# Substitutions in an antibody Fv against a putative actinomycete transcriptional regulator

The target was a putative transcriptional regulator from Actinomycetes: MLIGELATRTGVSARLLRYYESQGLLRVRRDINGYRVYDEDAVTRVRQIKALLGAGLSTEQIRVVLPCASGENPRLDLCPELRELLEGQLRAVDDRIEQLRRNRLALEGLAGEVRV

The starting binder was an antibody Fv: VH: QVQLVQSGAEVKKPGASVKVSCKASGYTFTESSIHWVRQAPGQGLEWMGRIFLLIGKTKYAPRLQDRVTMTRDTSTSTVYMELSSLRSEDTAVYYCARSGPDDYNSYNFFDYWGQGTTVTVSS VL: DVVMTQSPLSLPVTLGQPASISCKSSQSLDSEYNNYSLNWFQQRPGQSPRRLIYKISNRDSGVPDRFSGSGSGTDFTLKISRVEAEDVGVYYCMQLRQEPYTFGQGTRLEIK

Here is the predicted structure of the unmutated complex.
Amino acid sequence: MLIGELATRTGVSARLLRYYESQGLLRVRRDINGYRVYDEDAVTRVRQIKALLGAGLSTEQIRVVLPCASGENPRLDLCPELRELLEGQLRAVDDRIEQLRRNRLALEGLAGEVRV
Amino acid sequence: QVQLVQSGAEVKKPGASVKVSCKASGYTFTESSIHWVRQAPGQGLEWMGRIFLLIGKTKYAPRLQDRVTMTRDTSTSTVYMELSSLRSEDTAVYYCARSGPDDYNSYNFFDYWGQGTTVTVSS
Amino acid sequence: DVVMTQSPLSLPVTLGQPASISCKSSQSLDSEYNNYSLNWFQQRPGQSPRRLIYKISNRDSGVPDRFSGSGSGTDFTLKISRVEAEDVGVYYCMQLRQEPYTFGQGTRLEIK
Repeated sequence: MLIGELATRTGVSARLLRYYESQGLLRVRRDINGYRVYDEDAVTRVRQIKALLGAGLSTEQIRVVLPCASGENPRLDLCPELRELLEGQLRAVDDRIEQLRRNRLALEGLAGEVRV
Repeated sequence: QVQLVQSGAEVKKPGASVKVSCKASGYTFTESSIHWVRQAPGQGLEWMGRIFLLIGKTKYAPRLQDRVTMTRDTSTSTVYMELSSLRSEDTAVYYCARSGPDDYNSYNFFDYWGQGTTVTVSS
Repeated sequence: DVVMTQSPLSLPVTLGQPASISCKSSQSLDSEYNNYSLNWFQQRPGQSPRRLIYKISNRDSGVPDRFSGSGSGTDFTLKISRVEAEDVGVYYCMQLRQEPYTFGQGTRLEIK
């Protein structure tokens, strides 16, 4: 398939797909005419990259742990390295939630029944 | 080609420490983990722990956790394993082994091994 | 910890005959999120271990097709269809489901 079809099937823009390629995350072949050609495995790979970016991993971290992924779309094998990175992100998110909760309580106290 | 080259044989007294090195080449050092596995004379293999080289995160076998330390030097592509408070039962060949991606972008466990380092603990 | 138990521990075999090594785990190696399961290693006399089989049944590059792996759950088998002189050594299974990773005790294969 060409880059336009891959973008449609994954919900990832063609510009972002080229960025994934530049970061070493997405392999691509070229046809006789120079167009980027992707196989069916590329759909799964792009969805995995998108999920890991959404989890807060950097492209460098993803490049290391993306090979842990195996099986059919959309699956991730959780090698110890990937598990360590995801658990680290989860802890960071939980810390931010707690900080925002405390900030909200402080604002409620200041803004309370006094102002209109 | 991936290669893991370890430091030479060591003889130590009980209560001392030993530090074994493992120099990696032929791949991007930080894109892997290095594991340490030991083998006492005439015995099987024991996993000691690993270091995830991208972030320096370690995990040690619970049995050795109080005595083992693994560190890295990214500038020399070298991993170190230090075992303290040595006992005679720590006499073994110590291997480093890698886990990580190959040239075909597949993740591999223990696909390359060092040559082994003999550590002898005797009084 | 997952305990890995190999049998037999000593395996004398006549050249050209089949060999079979059993490896049993104290808990299932099946996992929805970890397909690495179990590897087999060969250690020839005086050498480092060499990976033979990964993910239960996949041969490494350069491993002869007379080696095969099978199994699931808690029961795994390494088979050599026709033993050759170069196959002498100790064979280890290793579970990769969870840390600490653990090996079987090893099976010493010898030629009668």

The site comprised helical target residues from Glu60 to Ala69 and from Pro80 to Arg91, with the loop between them. Numbering is sequential along each chain, and binder residues are marked VH or VL. However plausible, the structures and binding effects described here were all computed, and none was measured. Each step modified the working design, meaning the best variant up to that point.

## VH contacts along the first helix of the site

Step 1 combined VH Leu54→Gln with VH Tyr107→Arg, and its predicted binding outlook was strongly negative. The leucine, in CDR-H2, had rested against target Glu60, Gln61 and Val64. The tyrosine, in CDR-H3, had covered target Pro67, Cys68 and Cys79 and hydrogen-bonded to Glu81. The variant could not be placed reliably, perhaps because nonpolar packing was lost, although neither substitution could be blamed alone.

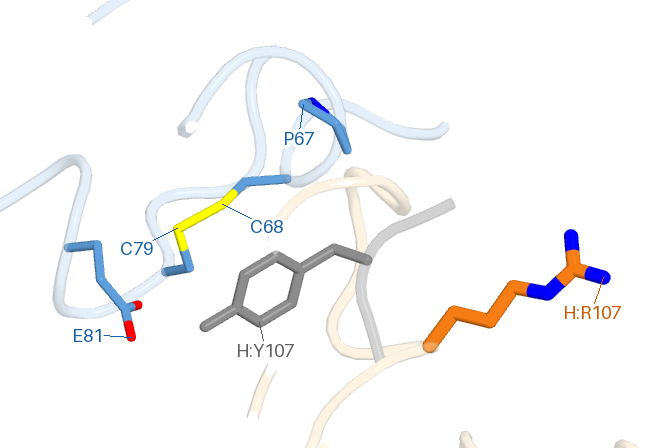
VH Tyr107→Arg is overlaid on the earlier pose beside target Pro67, Cys68, Cys79 and Glu81, with the old side chain gray, the new one orange and target residues blue. Dashes in these pictures mark polar contacts in a single prediction; the text follows the consensus of the predictions, so the two can differ.

In step 2, VH Leu54→Met was predicted to leave binding about the same. Methionine met the same target residues as leucine, suggesting that either hydrophobic side chain suited this surface. Leucine was retained.

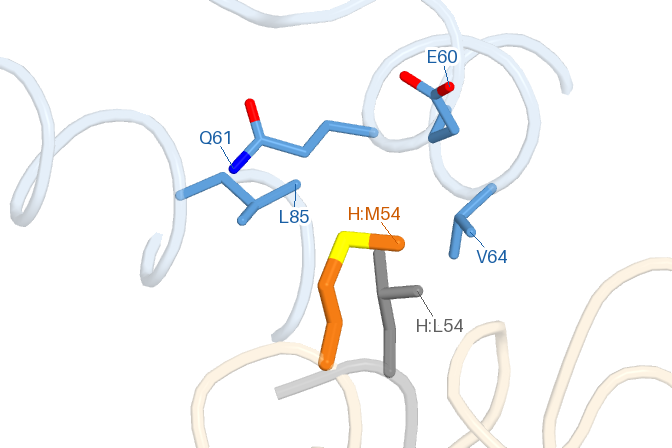
VH Leu54→Met is shown with target Glu60, Gln61, Val64 and Leu85.

With VH Glu31→Met and VH Asn105→Met in step 3, the modelled grip neither tightened nor loosened appreciably. VH position 31, in CDR-H1, still lay against target Val64. In CDR-H3, VH Met105 settled against target Leu66 and Pro67, where asparagine had only grazed Arg45 and Pro67. The added packing brought no net benefit, and the pair was set aside.

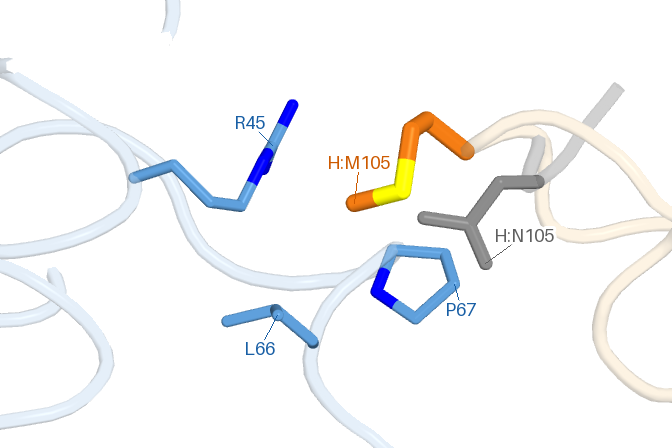
VH Asn105→Met is shown with target Arg45, Leu66 and Pro67.

## CDR-H3 and CDR-L1 around the target loop

Step 4 paired VH Pro101→Tyr with VL Tyr36→Arg, giving an interface predicted to be far worse than that of the working design. The proline had contacted target Pro67, and the VL tyrosine had lain against target Cys68 and Cys79. No dependable model of the new complex emerged, so contacts could not identify the cause.

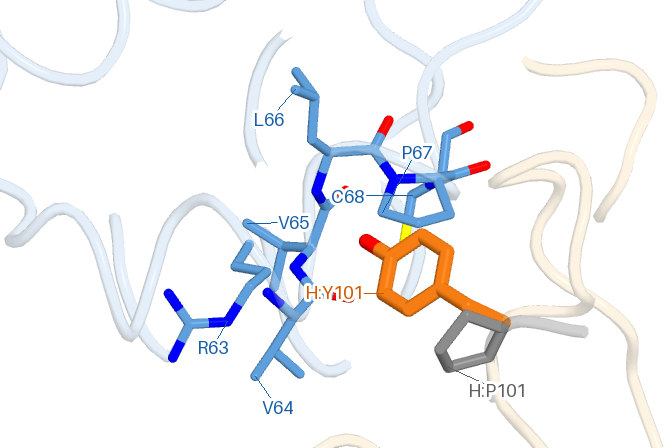
VH Pro101→Tyr is overlaid on the earlier pose beside target residues Arg63 to Cys68.

For VL Tyr36→Arg alone, in step 5, the computed outlook was positive. The arginine formed a salt bridge with target Asp77, hydrogen-bonded to the Leu78 backbone and lay along Cys79 and Pro80. VL Arg97 also paired with target Asp77, suggesting that this part of the loop favored positive charge. Elsewhere, VH Phe52 reached target Val65 and VL Tyr33 reached Ser70, while VH Phe109 left Pro80. The substitution entered the working design. By inference, the loss in step 4 arose from the bulky VH Tyr101, alone or in combination with the arginine.

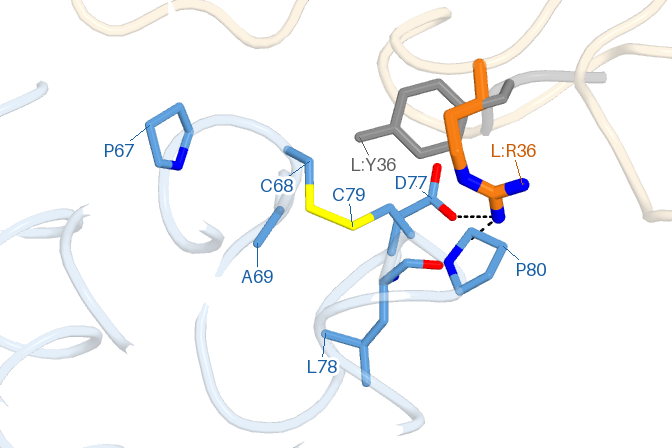
VL Tyr36→Arg is shown with target Pro67 to Ala69 and Asp77 to Pro80.

In step 6, VH Pro101→Ile and VH Phe109→Tyr were together predicted to strengthen binding. The proline now touched only target Val64, whereas isoleucine spanned Val64 and Pro67, a nonpolar patch plausibly suited to its branched side chain. VH position 109 made only glancing contacts before and after. VL Glu32 gained a salt bridge with target Arg75, and VL Tyr33 moved from target Ser70 to Asn73 and Arg75. Both substitutions were carried forward, with their separate contributions unresolved.

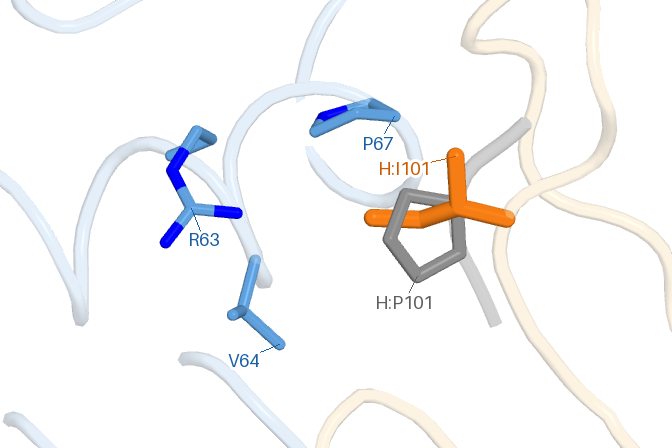
VH Pro101→Ile is shown with target Arg63, Val64 and Pro67.

## VH loops and the charged residues of the helices

Step 7 introduced VH Glu31→Tyr, and the expected grip stayed much the same. In the working design, the glutamate now formed a salt bridge with target Arg63 while touching Val64. Tyrosine contacted both and reached Glu60, making hydrogen bonds to Glu60 and Arg63 that may have offset the lost ion pair. Glutamate was kept.

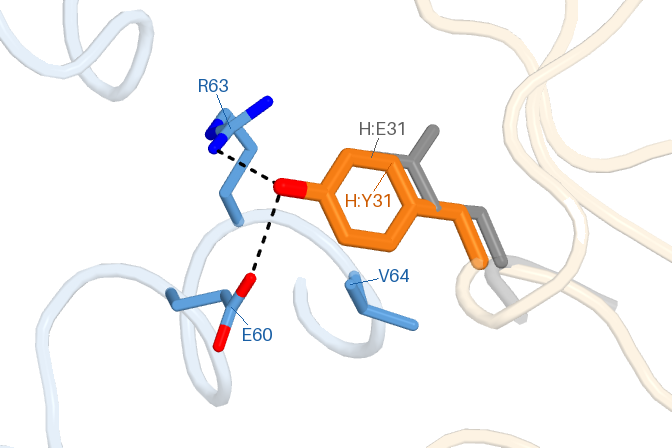
VH Glu31→Tyr is shown with target Glu60, Arg63 and Val64.

With VH Tyr104→Asp and VH Tyr107→His in step 8, the computed interface was far poorer than the working design's. VH Tyr104 had merely brushed target Arg27, but VH Tyr107 had covered target Pro67 and Cys68 and hydrogen-bonded to Glu81. Neither replacement maintained contact. Although VH Tyr109 picked up a hydrogen bond to target Glu81, VL Glu32 lost its salt bridge and VL Tyr33 left target Asn73 and Asp77. Removing the well-engaged VH Tyr107 seemed the likelier cause, but it was not tested separately.

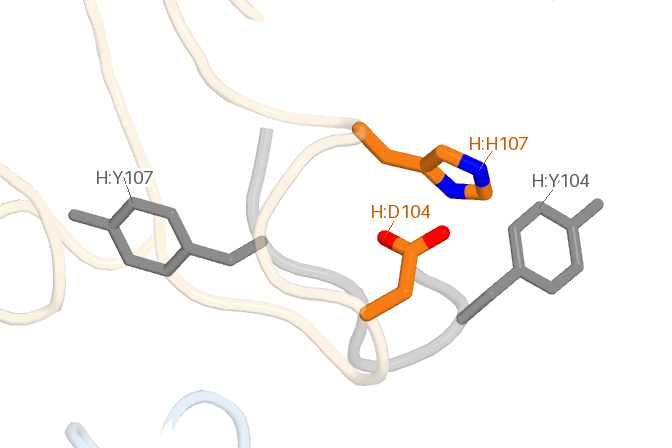
VH Tyr107→His and VH Tyr104→Asp are shown with the old binder overlaid on the new pose and no target residue near enough to draw.

The predicted outlook for VH Lys57→Arg, in step 9, was neutral. This CDR-H2 arginine added a salt bridge with target Glu84, which lysine had already touched, but it likewise sat near the positive target Arg91. That repulsion may have limited any gain, and lysine remained.

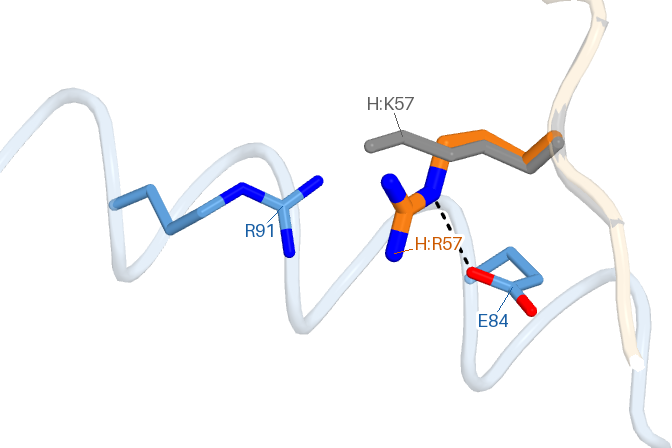
VH Lys57→Arg is shown with target Glu84 and Arg91.

In step 10, VH Glu31→Gln with VH Ile101→Met was predicted to weaken binding. Neutral glutamine still touched target Val64 but lost the salt bridge with Arg63. Methionine kept target Pro67 and exchanged Val64 for Arg63, while VL Tyr33 withdrew from target Asn73, Leu76 and Asp77. Either the lost charge or the altered packing could have been responsible, and neither substitution was kept.

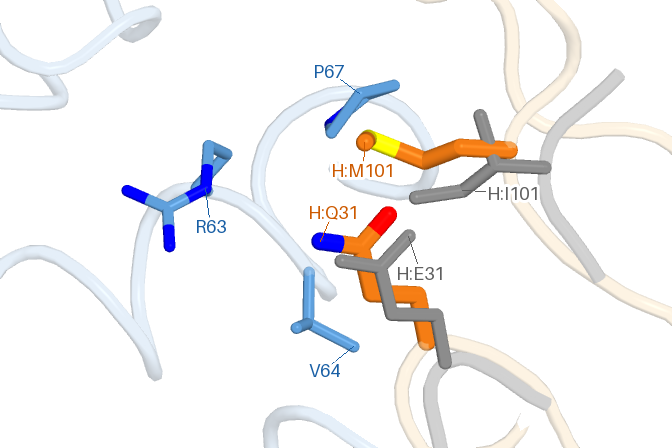
VH Ile101→Met and VH Glu31→Gln are shown with target Arg63, Val64 and Pro67.

With VH Ser33→Thr in step 11, the modelled grip tightened. This CDR-H1 residue preserved its hydrogen bond to target Glu81, and VH Phe52 gained contact with target Glu84. The extra methyl group may have steadied the hydroxyl or the neighboring packing. Threonine joined the working design.

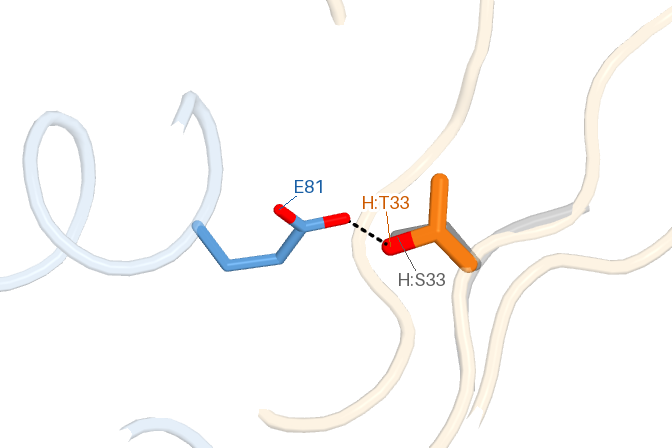
VH Ser33→Thr is shown with target Glu81.

## The surfaces around target Val64 and Pro80

Step 12 combined VH Phe52→Lys with VH Leu54→Lys, and the predicted interface fell far below that of the working design. The phenylalanine had bridged the helices through target Val64, Glu81, Glu84 and Leu85, while the leucine covered Glu60, Gln61 and Val64. No trustworthy pose was obtained. Despite the nearby glutamates, this surface appeared to need hydrophobic packing more than added positive charge.

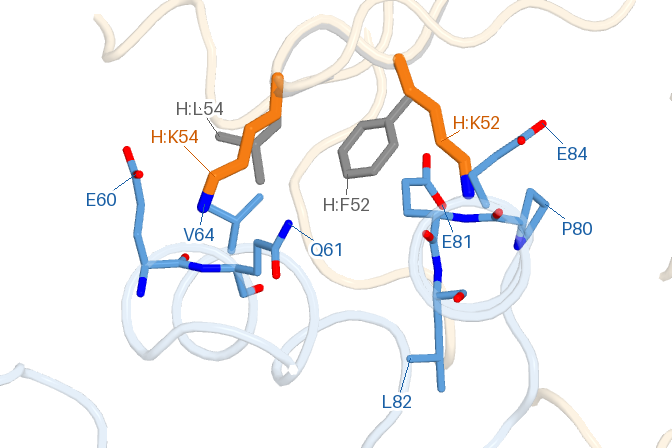
VH Phe52→Lys and VH Leu54→Lys are overlaid on the earlier pose beside target Glu60, Gln61, Val64, Pro80, Glu81, Leu82 and Glu84.

For VL Tyr101→Phe, in step 13, the computed outlook was neutral. Either ring at this CDR-L3 position only skimmed target Pro80, so the hydroxyl seemed to matter little. VL Asn35 gained a hydrogen bond to the target Cys68 backbone, while VH Phe52 lost contact with target Glu84. Tyrosine was retained.

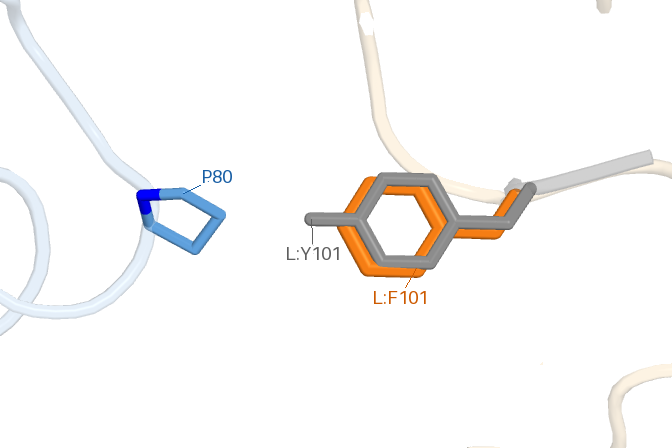
VL Tyr101→Phe is shown with target Pro80.

In step 14, VH Glu31→Ile was predicted to weaken binding greatly. Isoleucine kept target Val64 but could not pair with Arg63. VH Phe52 also left target Glu84, and VL Arg36 came near the like-charged target Arg83. Losing a polar partner for Arg63 would fit the tyrosine and glutamine results. Methionine had been tolerated here, but alongside another substitution and in a design that lacked this salt bridge. Glutamate again stayed.

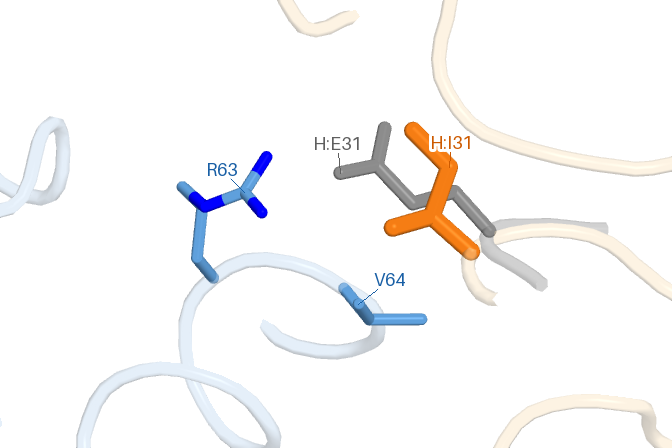
VH Glu31→Ile is shown with target Arg63 and Val64.

## The interface as a whole

The best design overall was that of step 11: VH: QVQLVQSGAEVKKPGASVKVSCKASGYTFTESTIHWVRQAPGQGLEWMGRIFLLIGKTKYAPRLQDRVTMTRDTSTSTVYMELSSLRSEDTAVYYCARSGIDDYNSYNYFDYWGQGTTVTVSS VL: DVVMTQSPLSLPVTLGQPASISCKSSQSLDSEYNNRSLNWFQQRPGQSPRRLIYKISNRDSGVPDRFSGSGSGTDFTLKISRVEAEDVGVYYCMQLRQEPYTFGQGTRLEIK

It carried VH Ser33→Thr, VH Pro101→Ile, VH Phe109→Tyr and VL Tyr36→Arg. Its predicted binding was far better than that of the starting Fv, with moderate confidence in the modelled interface.

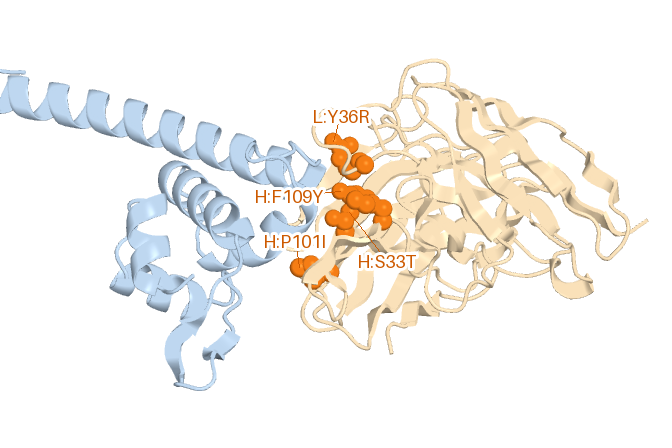
The final complex is shown with the target pale blue, the binder pale orange and side chains that differ from the start as orange spheres.

The predictions favored hydrophobic packing across the target helices, supplied by aromatic VH Phe52 and Tyr107 and aliphatic VH Leu54, Ile55 and Ile101. Around this core they favored matched polar partners: hydroxyls at VH 33 and 107 for target Glu81, glutamate or a hydrogen-bonding tyrosine at VH 31 for target Arg63, and arginine at VL 36 for target Asp77. VH Arg50 and VL Glu32 formed further salt bridges with target Glu84 and Arg75, although neither was varied. The predictions disfavored isoleucine at VH 31 and, on the evidence of paired substitutions only, lysines at VH 52 and 54, tyrosine at VH 101, and arginine or histidine in place of VH Tyr107.